# Fitting a minibinder to a Pseudomonas anti-anti-sigma factor

The surface this binder covers on its target, an anti-anti-sigma factor from Pseudomonas, centers on a glycine and an alanine at the start of a helix. Acidic residues lie just beside them, and largely hydrophobic patches flank the site.

Target sequence: MIAFERVGERLQAAVHTELTIYQVAELHSAASPWLAQPCDWALDLDEVPEIDGAGLQWLLHLYHQLRASGHALSVTQASACVAEAMRLCPTALASPACP

Starting binder, 94 residues: SSGEAKKVIEELLEVMEKLGKEIKENSGIDPNDFKEHVEMKIDKPKDAFNVLKLFYRAADLFLKMMGDKASKEFKKKLKEFKELLEELEKLINS

Computed backbone of the complex, before any changes:
């Protein structure tokens, strides 16, 4: 569902499942140890086939939790549905590559 | 008109809050940040509609996941939410 690889001072994470209410609890449980020892995240969402409001809220929560610890969330790739959902969540998750 | 769309969005937010309460109690997901993003889009009803559709999908999947464990009030409010979304869609496409 989600794979993690620490590369220097940055965590590379890739989601391989849907970002919906079915998955958010398991995604959060998997992320929890990494959030306890925070660093900057590079999050790859290119393979996410579906997102709902729960998935979007989890991304926002992840961003706010990292920001509260002085770290950044960078979404490095996004599937079409994720990119549209992120555009609707303007500031922190919106990709600057397409103004 | 835009005044009508804003009013429907406000009704949707009220219903969303009630739906989100049961979702939060059973999943730990808190809709409060999501509500704020809809409110920031009150002047862009098409964007607000698309955000509210994302919430509807989560609530619909939640009902499917819970089945008979979901309250009758949740099922009633979800139907109400869907009807309001359809009303909003007509207003933004007219």

The target's G53 and A54 form that center, next to E50 and D52. One flank holds T20, I21, Y22 and V24, and the other L56, A85, L88 and C89. The binder meets them with a loop and its second and third helices.

All structures and effects on binding described here are computed, and none is measured. Each variant is compared with the working design, the best one so far.

## 1. F62I

Q: What happens when isoleucine replaces the binder's F62 in helix 3?

A: F62I comes out far behind in the prediction. F62 rests against the target's I21, and the variant cannot be placed reliably on the target. Isoleucine is also hydrophobic, so the reach or broad face of the ring probably matters.

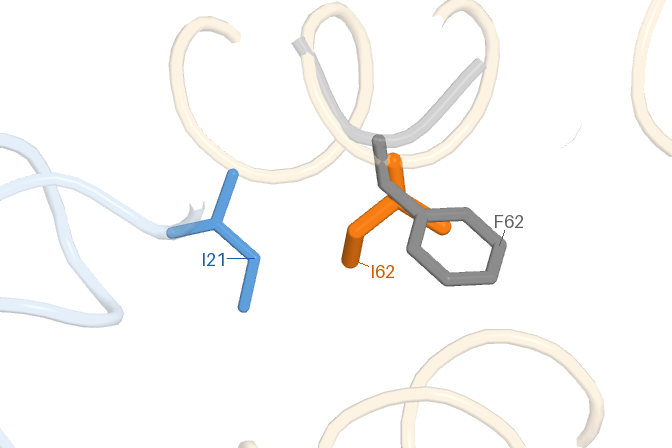
F62I beside the target's I21, with the old side chain in gray, the new one in orange and target residues in blue. Dashes in these pictures mark polar contacts in a single prediction; the description keeps to bonds found in a majority of the models.

## 2. L61F

Q: How does an aromatic ring fare at the neighboring binder position, L61?

A: L61F is computed to be strongly unfavorable. Leucine lies against the target's T20 and Y22. No dependable binding mode emerges with phenylalanine, whose larger, rigid ring may fit this target loop poorly.

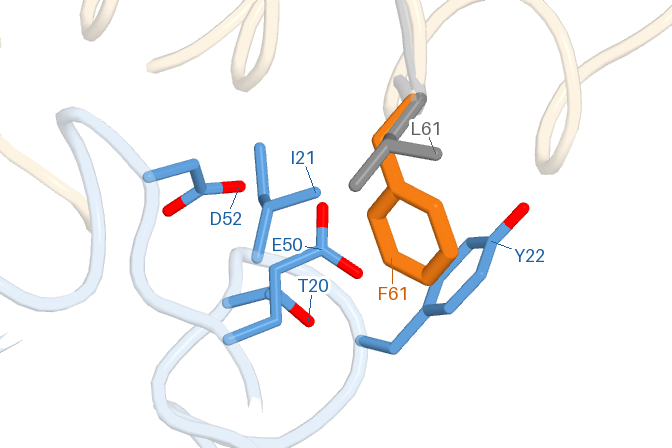
L61F overlaid on the earlier design's pose, near target residues T20, I21 and Y22.

## 3. L54H

Q: What does histidine do in place of L54 on binder helix 3?

A: With L54H, computed binding goes down sharply. L54 contacts the target's D52 and A85, and its backbone hydrogen-bonds to that of G53. The variant's placement is uncertain, but a polar ring plausibly disturbs this close approach.

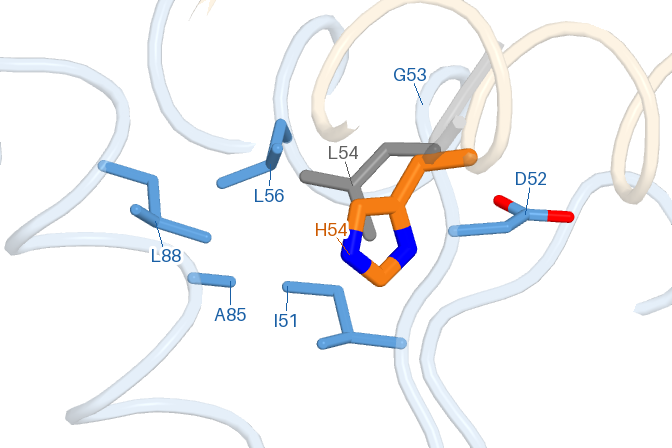
L54H among target residues including D52, G53 and A85.

## 4. R57H

Q: And histidine one turn along, at the binder's R57?

A: R57H underperforms in silico. Arginine forms a salt bridge with the target's E50 and leans on D52. Histidine, shorter and mostly uncharged, probably cannot keep that pairing, although the modelled complex is too uncertain to show it.

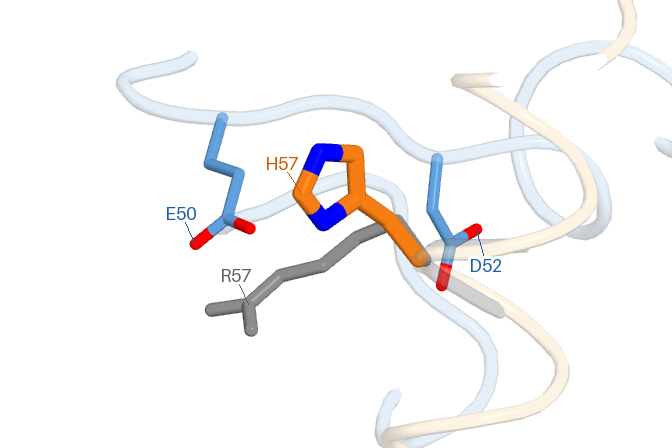
R57H superimposed on the earlier design's pose, with the target's E50 and D52.

## 5. D33Q

Q: What follows from exchanging D33, in binder helix 2, for a neutral glutamine?

A: D33Q leaves predicted binding about the same. Aspartate only grazes the target's Q57, and glutamine merely brushes Q57 and L60, which may explain the indifference. Elsewhere, binder V51 gains contact with target C89, while binder A58 loses target A54. The edit is not kept.

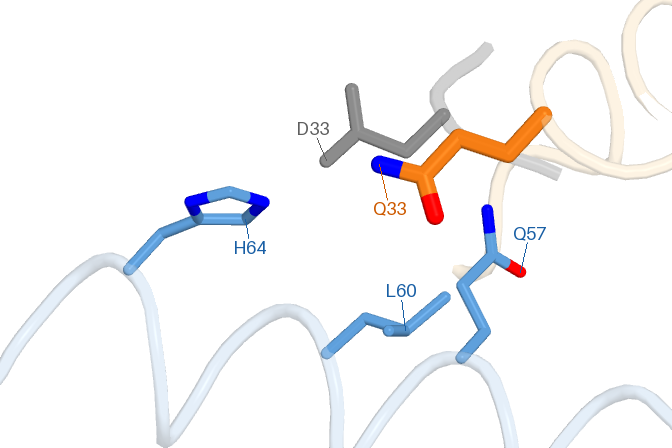
D33Q with the target's Q57, L60 and H64.

## 6. A58F

Q: How does the complex respond when A58, in binder helix 3, grows into phenylalanine?

A: A58F is predicted to destabilize the complex severely. Alanine sits against the target's D52, G53 and A54, and the variant finds no convincing docked position. Because glycine lacks a side chain, the chains can approach closely here, likely leaving no room for a ring.

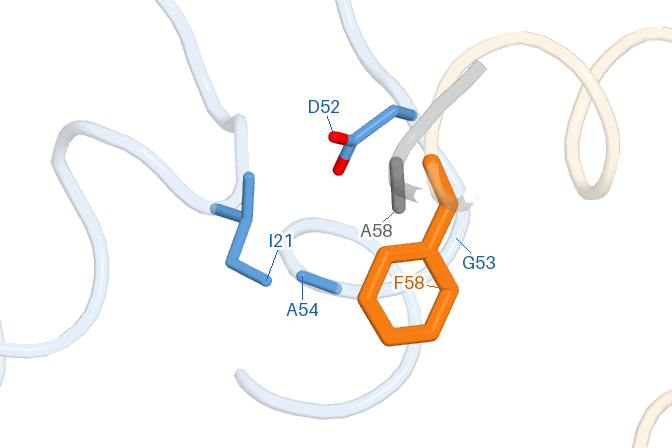
A58F facing the target's I21, D52, G53 and A54.

## 7. D47M

Q: What is the effect of methionine in place of D47 on binder helix 3?

A: D47M comes out roughly level in the prediction. Aspartate makes a salt bridge with the target's R87 and contacts L88, whereas methionine just skims L88. Binder A58 also loses target A54. The salt bridge appears to add little, perhaps because water competes for both charges. The working design retains D47.

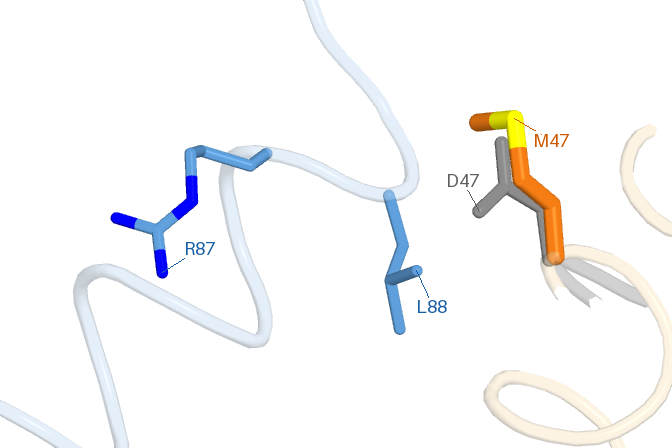
D47M next to the target's R87 and L88.

## 8. H37M

Q: What about methionine for H37 in binder helix 2?

A: H37M comes out ahead in the prediction and enters the working design. Histidine contacts the target's C89, while methionine reaches L56, a plausible match for a flexible, nonpolar chain. Other shifts may contribute: binder S27 meets target I21, and binder D33 hydrogen-bonds to target Q57. Meanwhile, the binder's F34 and A58 lose L56 and A54, respectively.

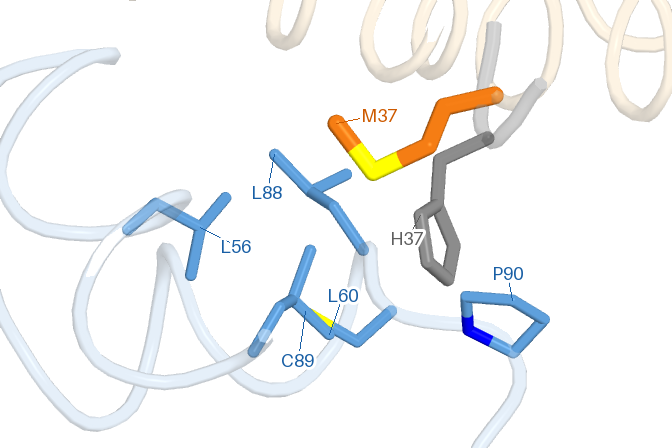
H37M with target residues including L56, L88 and C89.

## 9. F34Y

Q: With M37 in place, what does adding a hydroxyl to F34 in binder helix 2 do?

A: F34Y underperforms badly in silico. Both rings contact the target's G53 and Q57, though binder L54 loses target A85. These contacts do not readily explain so large a drop. The cost of burying a hydroxyl is one possibility.

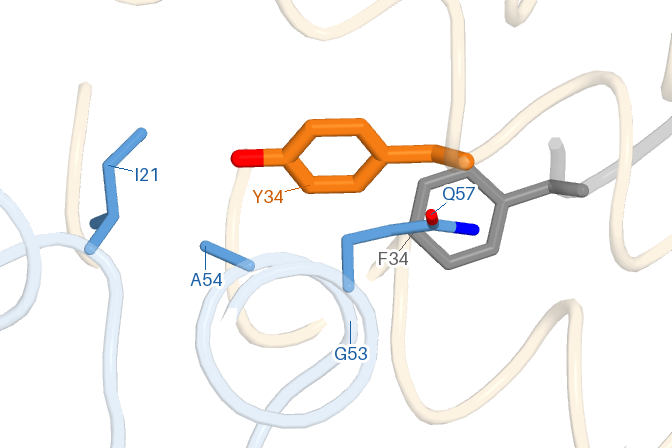
F34Y beside the target's I21, G53, A54 and Q57.

## 10. A58D

Q: How does aspartate fare at the binder's A58?

A: A58D is computed to be highly unfavorable. In the working design, alanine touches the target's D52 and G53. The variant yields no trustworthy complex, and the likely trouble is added bulk together with a negative charge beside the acidic D52.

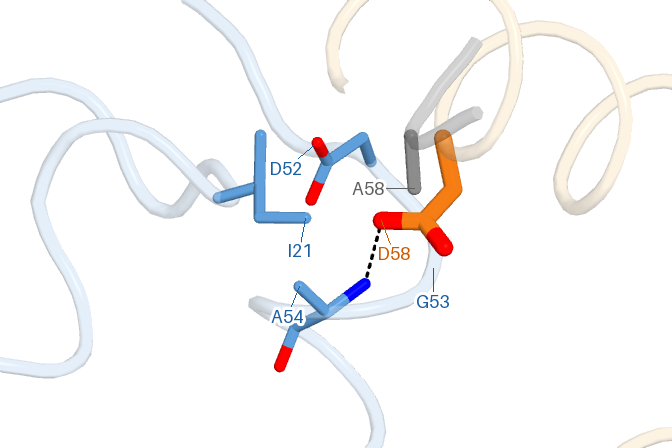
A58D opposite the target's I21, D52, G53 and A54.

## 11. L54N

Q: What if the binder's L54 becomes asparagine, similar in shape but polar?

A: L54N falls far behind in the prediction. Leucine's contacts with the target's D52, G53 and A85 give way to an ill-defined arrangement. Taken with histidine, this suggests that the position needs a nonpolar side chain.

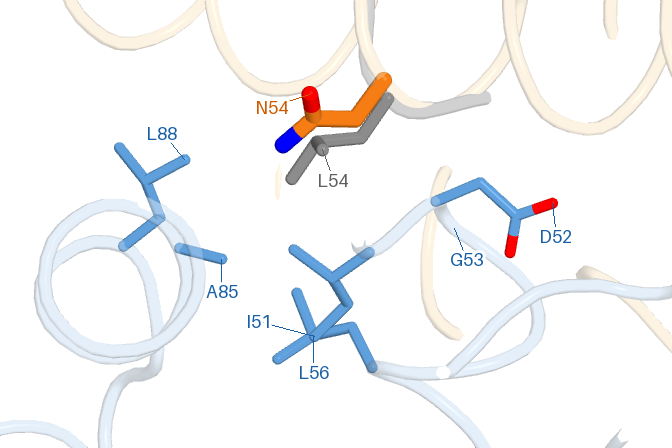
L54N laid over the earlier design's pose, near target residues D52, G53 and A85.

## 12. A58V

Q: What does valine, a small hydrophobic residue, do at the binder's A58?

A: Computed binding goes down steeply with A58V. Alanine nestles against the target's D52 and G53, but the valine variant has no reliable placement. Phenylalanine, aspartate and valine differ in chemistry yet all exceed alanine in size, which points to limited space.

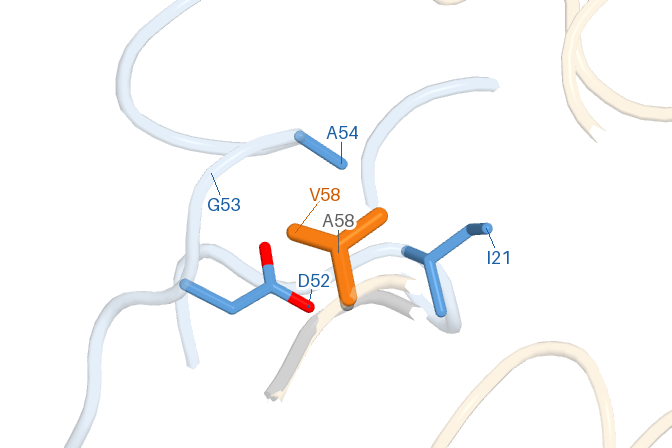
A58V overlaid on the earlier design's pose, with the target's I21, D52, G53 and A54.

## 13. L61Q

Q: How does glutamine compare with leucine at binder position 61?

A: L61Q is predicted to destabilize the complex greatly. Its contacts shift from the target's T20 and Y22 to I21 and Y22, and binder M37 picks up target L88. Glutamine still reaches the loop, but its amide is probably a poor partner for those side chains. Considering L61F too, both shape and hydrophobicity seem to count.

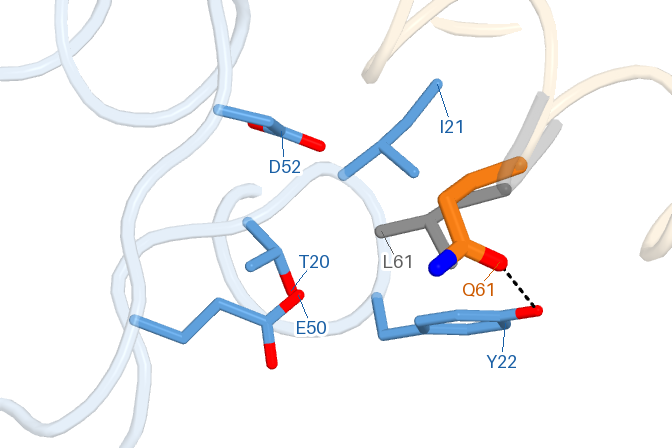
L61Q near target residues including T20, I21 and Y22.

## 14. F34L

Q: What happens when the binder's F34 is trimmed to leucine?

A: F34L outperforms the working design in silico and is carried forward with H37M. Leucine keeps contact with the target's G53 and gives up Q57. Binder I29 trades target A54 for V24, and binder M37 gains target L88. The contact of binder S27 with I21 disappears, as does the hydrogen bond from binder D33 to Q57. A smaller nonpolar group may settle against G53 more easily than either aromatic ring.

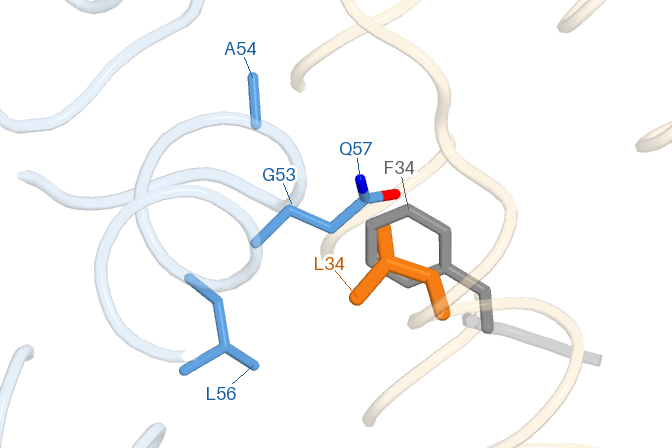
F34L with the target's G53, A54, L56 and Q57.

## 15. N50K

Q: What comes of a positively charged lysine at N50 in binder helix 3?

A: N50K is computed to be about neutral and is not adopted. Asparagine and lysine both rest on the target's L88. The new charge forms no salt bridge, consistent with a position that accepts either polar residue.

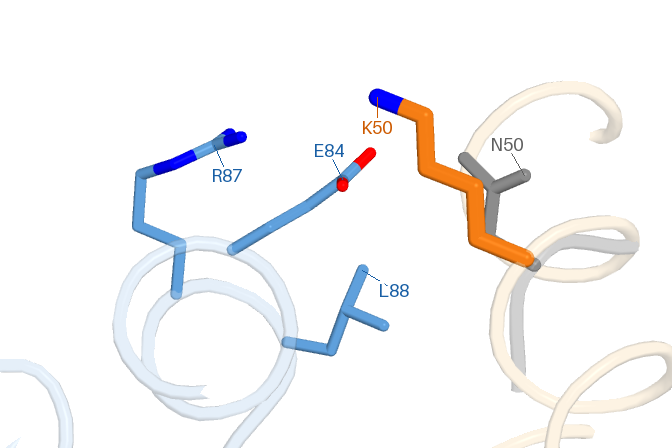
N50K alongside the target's E84, R87 and L88.

## 16. L54G

Q: What results from removing the side chain of the binder's L54 altogether?

A: L54G underperforms by a wide margin in silico, with no clear docking geometry. Glycine could in principle keep the backbone hydrogen bond to the target's G53, but has no side chain to set against D52 and A85. Leucine's nonpolar bulk presumably helps seat the helix.

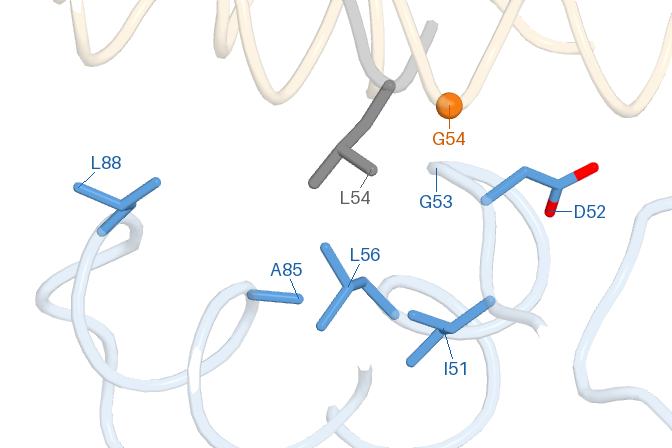
L54G superimposed on the earlier design's pose, near target residues D52, G53 and A85.

## 17. P31L

Q: How does leucine fare in place of P31 in the binder's loop?

A: P31L is predicted to stabilize the complex and joins the working design. Proline scarcely reaches the target's Q57, whereas leucine lies against A54 and Q57, probably covering more surface. Binder D33 now hydrogen-bonds to Q57 as the backbone of binder D30 lets go. The binder's L34 and A58 also gain packing against the target's L56 and G53, respectively.

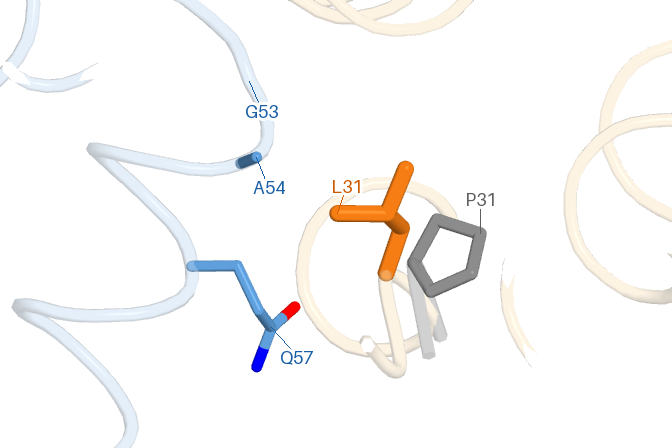
P31L beside the target's G53, A54 and Q57.

## What this target wants from a binder

The best design of the series carries P31L+F34L+H37M and comes out far ahead of the start in the prediction.

Final sequence: SSGEAKKVIEELLEVMEKLGKEIKENSGIDLNDLKEMVEMKIDKPKDAFNVLKLFYRAADLFLKMMGDKASKEFKKKLKEFKELLEELEKLINS

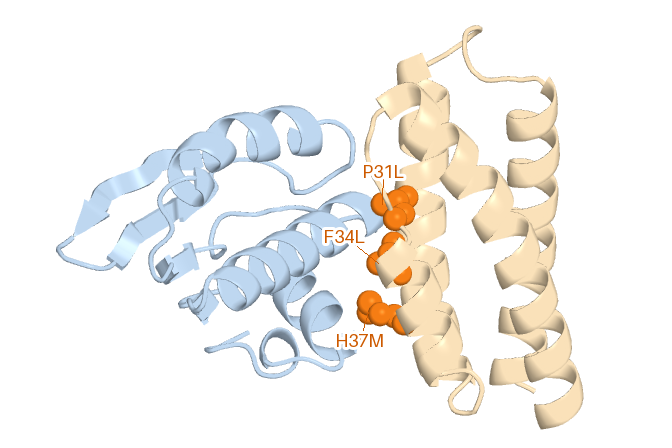
The whole final complex, with the target in pale blue, the binder in pale orange and side chains that differ from the start as orange spheres.

The predictions favor a helix seated closely over the target's D52 and G53. Binder L54 supplies nonpolar bulk and a backbone hydrogen bond, A58 stays small, and R57 offers a long, positive side chain to target E50. Against the target's T20, I21 and Y22, leucine is preferred at binder position 61 and phenylalanine at 62.

Around that core, the predictions favor nonpolar side chains without rings: binder L31 on target A54 and Q57, L34 on G53 and L56, and M37 among L56, L88 and C89. Binder positions 33, 47 and 50 appear more tolerant, though each is tested with only one alternative.

The computed results argue against enlarging binder position 58, making 54 polar or glycine, and placing tyrosine at 34, histidine at 57, phenylalanine or glutamine at 61, or isoleucine at 62. On this surface, they favor a hydrophobic side chain only where its size and shape also fit.